User: How does this starting nanobody sit on its target, a YybH family protein from Azovibrio restrictus?

Target: MNPPAPPLFATPEDAESAFYDAIAKGDLEALMAVWSEDEEVICTHPTGQQLQGLAAIRESWRQVLATTRLQINGNRIAQWQGMLLSVHQIVEHLQVGEEITGPLQATNVFTRGPHGWRLVCRHSSAAAEPTVSEGEHRVLH

Starting nanobody: QVQLVESGGGLVQAEGSLRLSCLVSGDVPGFLSIGWYRQAPGKQREFVARIDFRDRIEYADSVRGRFTISKDNSKKTLYLQMGSLQPEDTAVYYCRLLLMPVYWGQGTQVTVSS

In silico complex, binder last:
């Protein structure tokens, strides 16, 4: 029996969508396939727990997916993209059953490799509400 | 090791009051929400009240105005003050912590006699 081919993520947005979709499905193998196997990887949960390496990331997400029906609804508010690197700033709301909590801040970092784009770093924070610039509505004299 | 231990349950007559406590032990530097759920015999576990990481409070409609959730961070304790208790409030009450993953306590029985 042959292992399935690694998924191809042609854009960092495809890899990011796959990340959130895998969480919503509770699909640990699909989730881990988004992470790079060729780079050092780090995931920091919004509560401050930092996970280094695929094994730590897998075990943490296994526990999360086993104990919750989790959906993360994210809105990308900034993106810096080069040829081989993409950095995304996301505002997230977590849905756990009927509970919705947030907003949370996340930074997702993707690199381009042999099978397309892969997640190398995710940092999520339960920080204060984002500061919104008021320049769009202010009149300066 | 995060652990949640509920206490304060018991038998009370209708219209009575109880105060439940949930002691949170272990290294919990932060949480996304903490709250109370309950499960009556033969029913699904249902939401009662929660406090999120911004101290916003939500209640189930069935308990709004009768129950008050609060916390004391220095004691690492979550409280549920239950007033005007009715037989329909009879259930095992569980403390729940959303820390990624979710943690549950073992529960404390509340029985409201008519």
């Amino acid at each position: 029996m042959n292992p399935p081919a690694p998924p191809l993520f042609a854009t960092p947005e495809d890899a990011e969508s796959a990340f959130y979709d895998a969480i919503a499905k509770g699909d640990l193998e699909a989730l881990m396939a988004v992470w790079s196997e060729d780079e050092e990887v780090i995931c920091t949960h919004p509560t401050g727990q930092q996970l280094q390496g695929l094994a730590a990331i897998r075990e943490s997400w296994r526990q999360v997916l086993a104990t919750t029906r989790l959906q993360i609804n994210g809105n990308r508010i900034a993106q810096w993209q080069g040829m081989l690197l993409s950095v995304h700033q996301i505002v997230e709301h977590l849905q756990v059953g009927e509970e919705i909590t947030g907003p949370l801040q996340a930074t997702n970092v993707f690199t381009r490799g042999p099978h397309g784009w892969r997640l190398v770093c995710r940092h999520s924070s339960a920080a204060a509400e984002p500061t919104v610039s008021e320049g769009e509505h202010r009149v300066l004299h | 090791q995060v652990q949640l231990v509920e206490s304060g349950g018991g038998l009370v007559q209708a219209e009575g009051s109880l105060r439940l406590s949930c002691l949170v032990s272990g290294d919990v530097p932060g949480f996304l929400s903490i709250g109370w759920y309950r499960q009556a015999p033969g029913k699904q576990r249902e939401f009662v009240a929660r406090i999120d990481f911004r101290d916003r409070i939500e209640y189930a409609d069935s308990v709004r105005g009768r129950f008050t959730i609060s916390k004391d961070n220095s004691k690492k304790t979550l409280y549920l003050q239950m007033g005007s208790l009715q037989p329909e409030d009879t259930a095992v009450y569980y403390c729940r912590l959303l820390l990624m993953p979710v943690y549950w306590g073992q529960g404390t029985q509340v029985t409201v006699s008519s």

Expert: Numbered sequentially along each chain, the binder's Ser33, Arg50 and Arg96 converge on target Glu99. CDR2 lies against the target around Gly102 and Ala126, while CDR3 sets Met100 against target Pro46, Trp61 and Val64. All structures and binding outcomes here are computed predictions, not measurements.

User: What happens with phenylalanine 53 to tyrosine plus aspartate 55 to glycine?

Expert: In CDR2, Phe53 touches target Gly102, Leu104 and Ala126, while Asp55 has no stable partner. The mutant outperforms the start in silico, and both substitutions are kept. Tyr53 lies against target His93, Ile100 and Thr101, Gly55 touches nothing, and binder Phe31 gains target Gly102 and Pro103. Either substitution could be responsible.

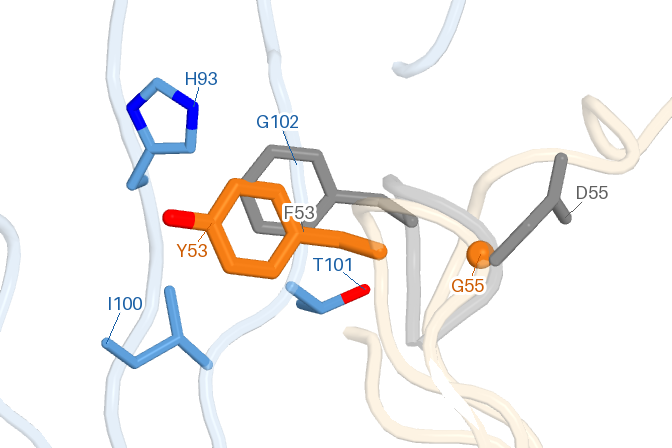
Phenylalanine 53 to tyrosine and aspartate 55 to glycine, with old side chains gray, new ones orange, and target His93, Ile100, Thr101 and Gly102 blue. Only one of the repeated predictions is pictured each time, with dashes for its possible hydrogen bonds; the text goes by what most predictions agree on, which may be fewer bonds.

User: And serine 33 to threonine?

Expert: Ser33, in CDR1, hydrogen-bonds to target Glu99 and, through its backbone, Thr101. This outperforms the best design so far and is carried forward. Thr33 keeps Thr101 and bonds to the target's Ile100 backbone, while binder Tyr37 picks up Glu99. The added methyl may favor this orientation of the hydroxyl.

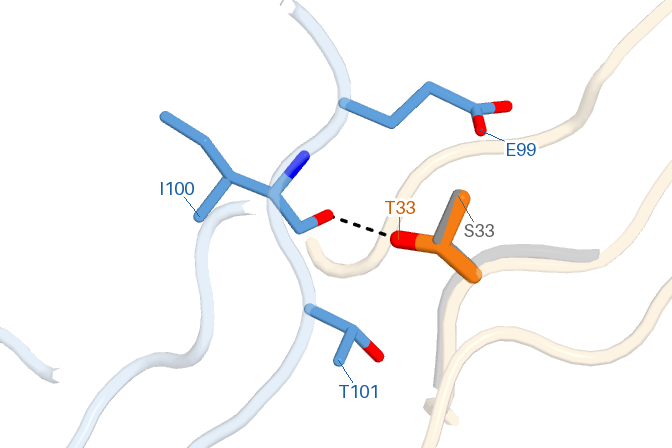
Serine 33 to threonine, beside target Glu99, Ile100 and Thr101.

User: What about phenylalanine 31 to methionine?

Expert: Phe31, in CDR1, rests on target Gly102, Pro103 and Glu129. The mutant underperforms by a wide margin. Met31 finds no lasting contact, suggesting that this surface needs a broad, flat ring.

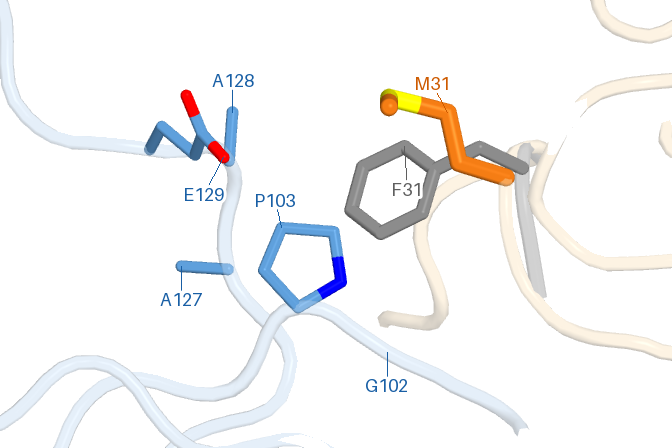
Phenylalanine 31 to methionine, near target Gly102, Pro103 and Glu129.

User: Aspartate 27 to methionine with glycine 30 to arginine?

Expert: Neither original CDR1 residue consistently touches the target. In silico, the pair underperforms. Arg30 forms a salt bridge with target Glu129 and Met27 grazes Ala126, but binder Pro29 and Phe31 lose contacts. Replacing glycine may distort the loop, though neither substitution is isolated.

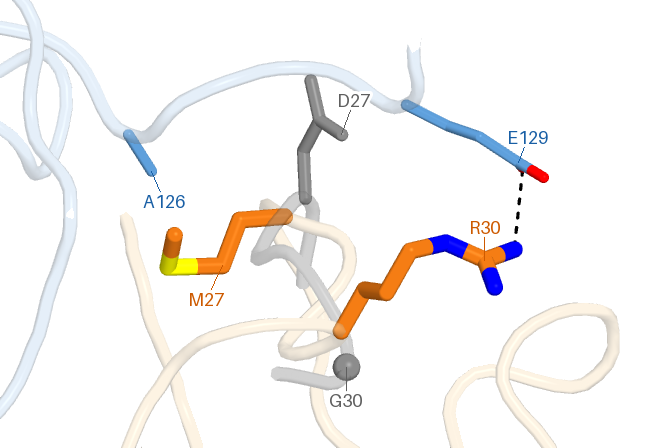
Aspartate 27 to methionine and glycine 30 to arginine, with target Ala126 and Glu129.

User: How does proline 29 to isoleucine fare?

Expert: Pro29, in CDR1, leans on target Ala126 and Ala127. Its replacement underperforms the best design so far. Ile29 holds neither alanine, and binder Tyr37 loses target Glu99. Proline's rigidity may help shape the loop.

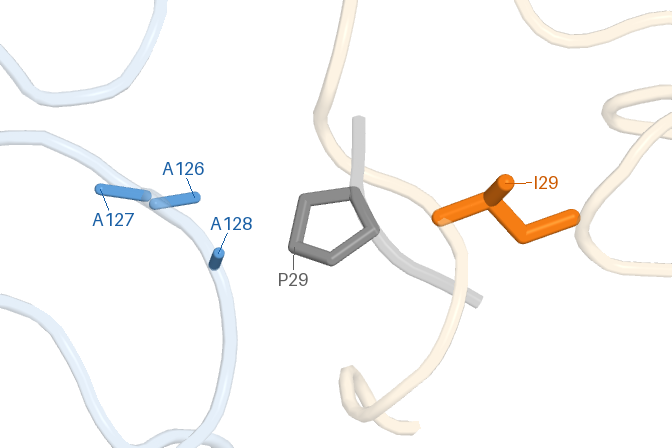
Proline 29 to isoleucine, near target Ala126, Ala127 and Ala128.

User: And proline 29 to isoleucine together with tyrosine 53 to phenylalanine?

Expert: Pro29 meets those alanines, and Tyr53 covers target His93, Ile100, Thr101 and Gly102. This mutant underperforms heavily. Ile29 again disengages, and Phe53 loses only Gly102, so the contacts do not explain the size of the drop.

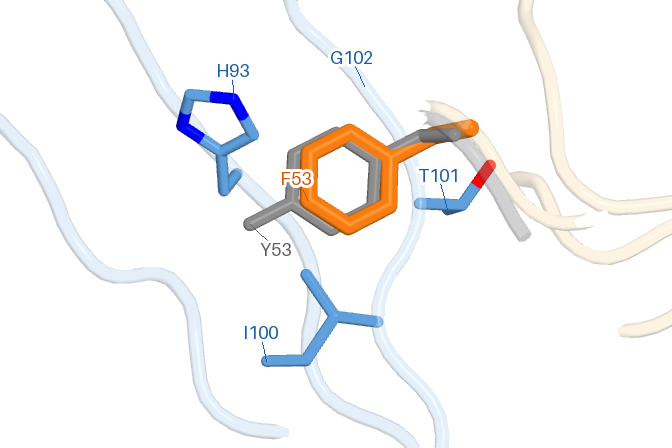
Tyrosine 53 to phenylalanine in the double mutant, with target His93, Ile100, Thr101 and Gly102.

User: What about tyrosine 53 to phenylalanine alone?

Expert: This removes the hydroxyl from the ring covering that same patch. Predicted binding is about level, and Tyr53 stays. Phe53 keeps the same partners, so the hydroxyl appears dispensable.

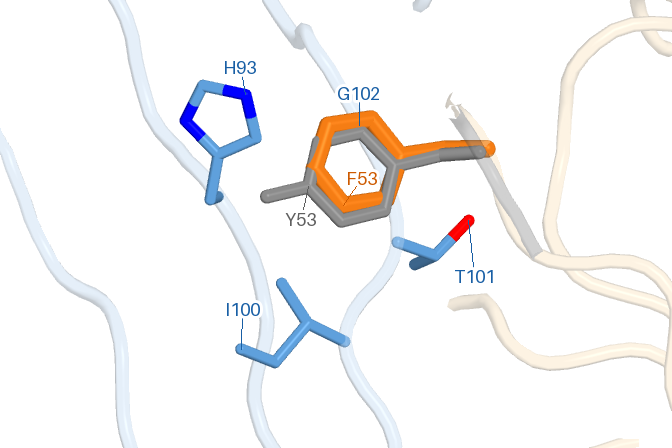
Tyrosine 53 to phenylalanine, against target His93, Ile100, Thr101 and Gly102.

User: Phenylalanine 31 to valine?

Expert: Phe31 spans target Gly102, Pro103 and Glu129. Valine greatly underperforms it in silico. Val31 only brushes target Ala127 and Glu129. As with methionine, hydrophobicity without the ring seems insufficient.

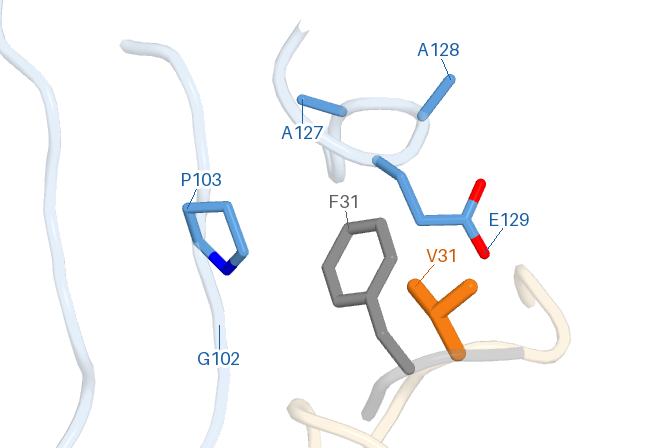
Phenylalanine 31 to valine, near target Pro103, Ala127 and Glu129.

User: What does leucine 98 to tyrosine do?

Expert: Leu98, in CDR3, nestles against target Val96, Glu99, Ile100 and Thr101, its backbone bonding to Thr101. The mutant underperforms sharply. Tyr98 loses Val96 and Ile100, and binder Tyr37 and Arg96 both release Glu99. The larger ring probably fits this spot poorly.

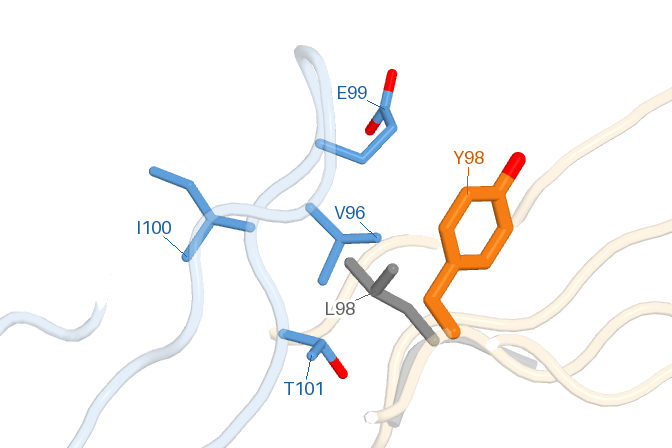
Leucine 98 to tyrosine, beside target Val96, Glu99, Ile100 and Thr101.

User: Methionine 100 to valine plus valine 102 to phenylalanine?

Expert: In CDR3, Met100 sits in a pocket of target His45, Pro46, Trp61, Val64 and Leu70, while Val102 skims target Val96. Together the substitutions underperform. Val100 gains target Leu94 but loses Trp61, Val64 and Leu70, and Phe102 meets target Thr68, Leu70 and Val96. Valine may be too short for the pocket, although the phenylalanine could also contribute.

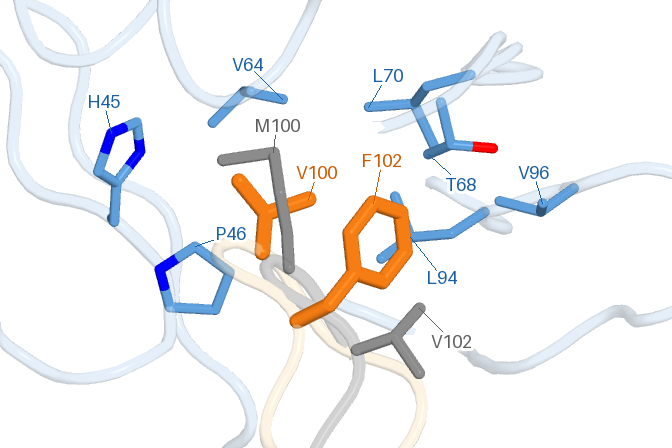
Methionine 100 to valine and valine 102 to phenylalanine, with target His45, Pro46, Leu70 and Val96.

User: And threonine 33 to lysine?

Expert: Thr33 hydrogen-bonds with target Ile100 and Thr101. Lysine underperforms by a large margin. It forms a salt bridge with target Glu99, but the binder shifts, and its Pro29 and Phe31 lose contacts. The long side chain likely cannot fit without displacing CDR1.

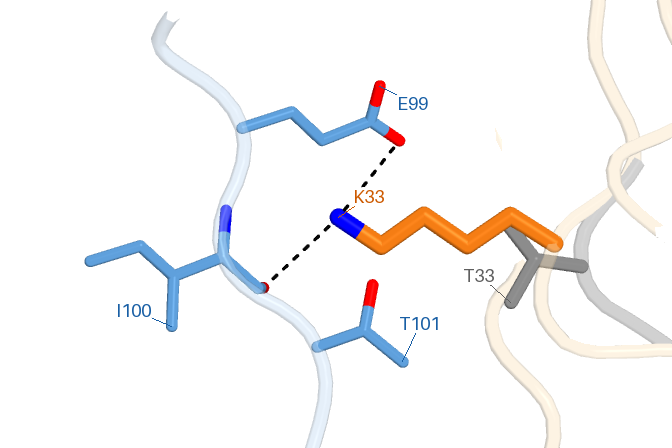
Threonine 33 to lysine, with the old binder overlaid on the new pose beside target Glu99, Ile100 and Thr101.

User: Tyrosine 53 to leucine with methionine 100 to tyrosine?

Expert: Tyr53 covers the target's His93 patch, and Met100 occupies its Trp61 pocket. The combination underperforms in silico. Tyr100 adds target Ile72, Leu94 and a hydrogen bond to Arg122, but Leu53 loses His93 and Gly102, and binder Arg96 loses its salt bridge. The losses may outweigh the fuller pocket, with either substitution to blame.

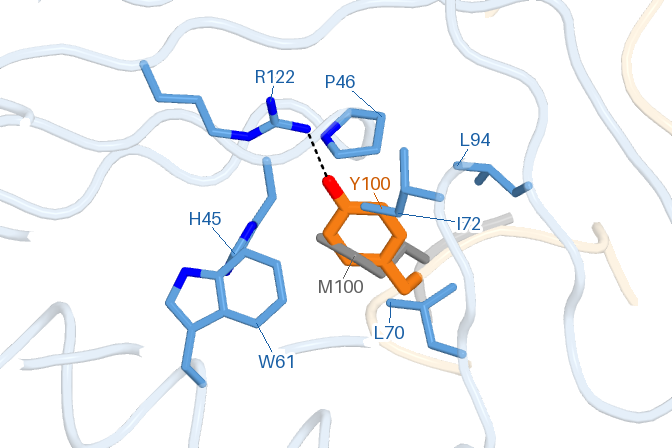
Methionine 100 to tyrosine, among target Trp61, Ile72, Leu94 and Arg122.

User: How about tyrosine 53 to serine?

Expert: Tyr53 touches target His93, Ile100, Thr101 and Gly102. Serine underperforms it. Only Thr101 remains in contact, and since phenylalanine is tolerated, the ring's surface is probably what matters.

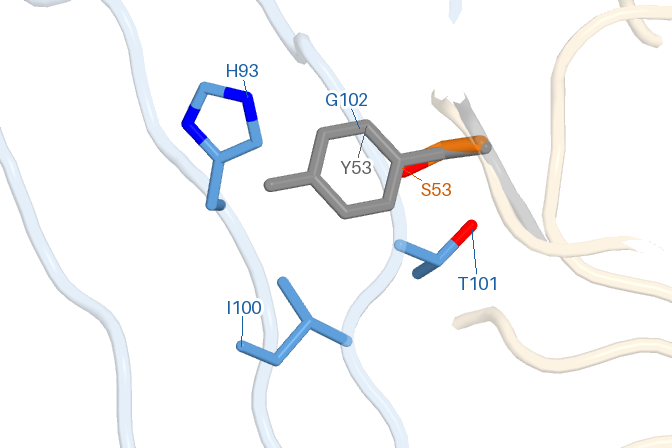
Tyrosine 53 to serine, near target His93, Ile100, Thr101 and Gly102.

User: Threonine 33 to serine plus leucine 98 to phenylalanine?

Expert: Both original residues contact target Ile100 and Thr101, and Leu98 also meets Val96 and Glu99. This mutant greatly underperforms the best design so far. Phe98 adds target Leu94 and Gln95, while Ser33 takes Glu99 back from binder Tyr37. Undoing the threonine likely costs something, and a ring at 98 may again crowd its neighbors.

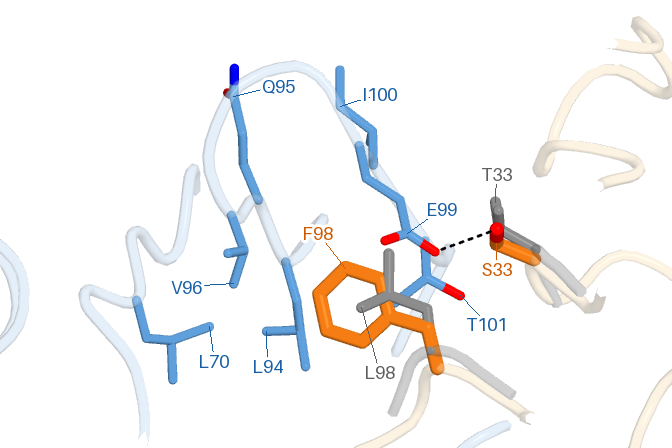
Threonine 33 to serine and leucine 98 to phenylalanine, with target Leu94, Gln95, Glu99 and Thr101.

User: What happens with glycine 55 to aspartate?

Expert: Gly55 has no stable target partner. Restoring aspartate underperforms, suggesting that glycine contributed to the first mutant's gain. Asp55 also touches nothing, though binder Leu98 loses its backbone bond to target Thr101. The effect looks indirect, perhaps because glycine eases the CDR2 turn.

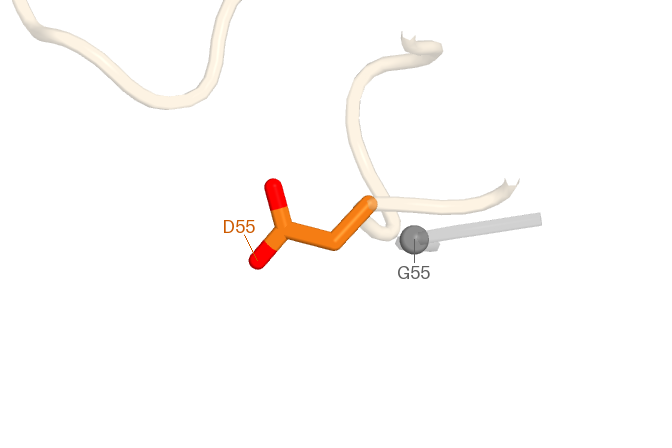
Glycine 55 to aspartate, with no target residue close enough to draw.

User: Leucine 32 to aspartate with tyrosine 103 to tryptophan?

Expert: Leu32, in CDR1, lightly touches target Thr101, Gly102 and Leu104, and Tyr103, in CDR3, rests on target Thr47. The mutant underperforms severely. It cannot be placed reliably, so its contacts are unknown. Burying a charge at 32 could be costly, but the tryptophan may matter too.

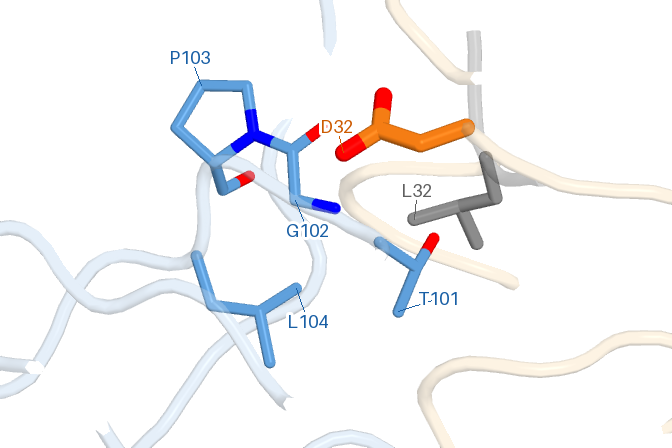
Leucine 32 to aspartate, overlaid on the earlier pose near target Thr101, Gly102 and Leu104.

User: And arginine 96 to proline plus methionine 100 to isoleucine?

Expert: Arg96, in CDR3, forms a salt bridge with target Glu99, and Met100 fills the Trp61 pocket. In silico, the pair underperforms steeply. Ile100 keeps the pocket contacts and adds target Ile72 and Leu94, but Pro96 touches nothing, and binder Leu98 loses its backbone bond. Proline is the likelier cause, since it removes a charge and constrains the backbone, but it is not tested alone.

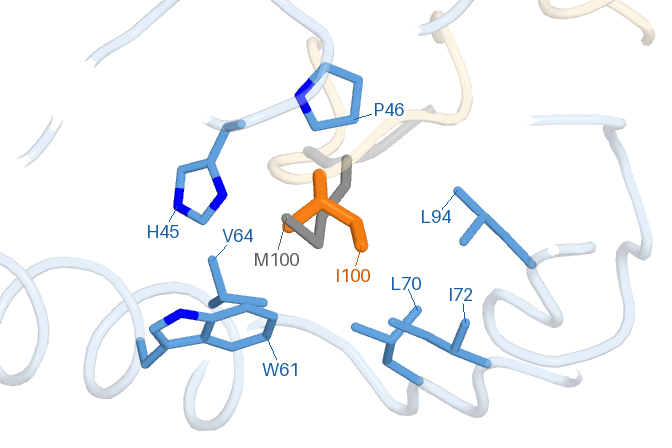
Methionine 100 to isoleucine, among target Pro46, Trp61, Ile72 and Leu94.

User: Aspartate 27 to methionine with proline 101 to valine?

Expert: Asp27 has no regular partner, and Pro101, in CDR3, just grazes target Thr47. This mutant outperforms the best design so far, and both substitutions are kept. Val101 settles on target Val64, and Met27 brushes target Pro46 and Ala126. Binder Phe31 trades target Gly102 for Ala127, while Pro29 leaves both alanines. Valine's hydrophobic contact or freer backbone may help, but the credit cannot be divided between the substitutions.

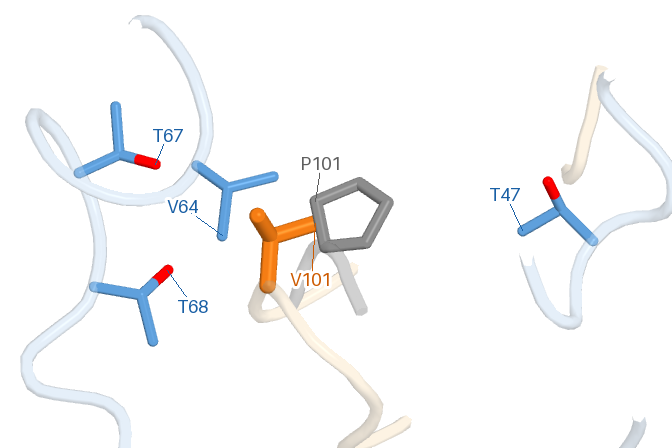
Proline 101 to valine, near target Thr47, Val64, Thr67 and Thr68.

User: Which design is best overall?

Expert: That last mutant, which far outperforms the start in silico and has a confidently predicted interface. It carries Met27, Thr33, Tyr53, Gly55 and Val101.

Final nanobody: QVQLVESGGGLVQAEGSLRLSCLVSGMVPGFLTIGWYRQAPGKQREFVARIDYRGRIEYADSVRGRFTISKDNSKKTLYLQMGSLQPEDTAVYYCRLLLMVVYWGQGTQVTVSS

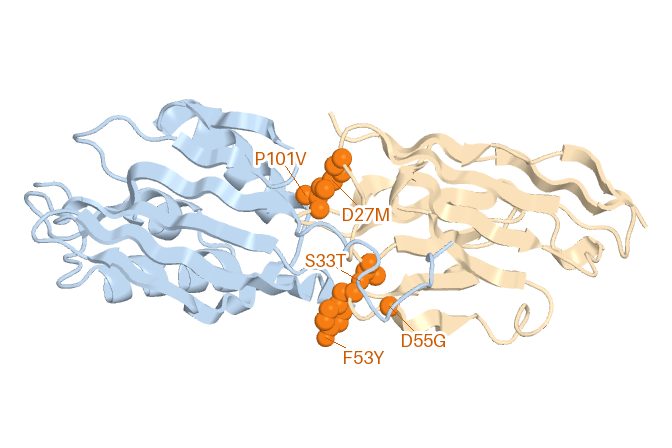
The final complex, with the target pale blue, the binder pale orange and side chains that differ from the start as orange spheres.

User: What does this target want from a binder?

Expert: The predictions favor a close fit along the target's Glu99 to Pro103 stretch. On the binder, that means Arg50 and Arg96 pairing with Glu99, threonine at 33 and leucine at 98 making backbone bonds to Thr101, and aromatic rings at 31 and 53. They also favor a hydrophobic side chain like Met100 that reaches the target's Trp61 pocket, with Val101 alongside. Pro29 and Gly55 seem useful for loop shape.

They disfavor losing either ring, placing lysine at 33 or an aromatic at 98, and, less certainly, aspartate at 32 or proline at 96. An added salt bridge or extra packing does not ensure better predicted binding when the surrounding fit is disturbed.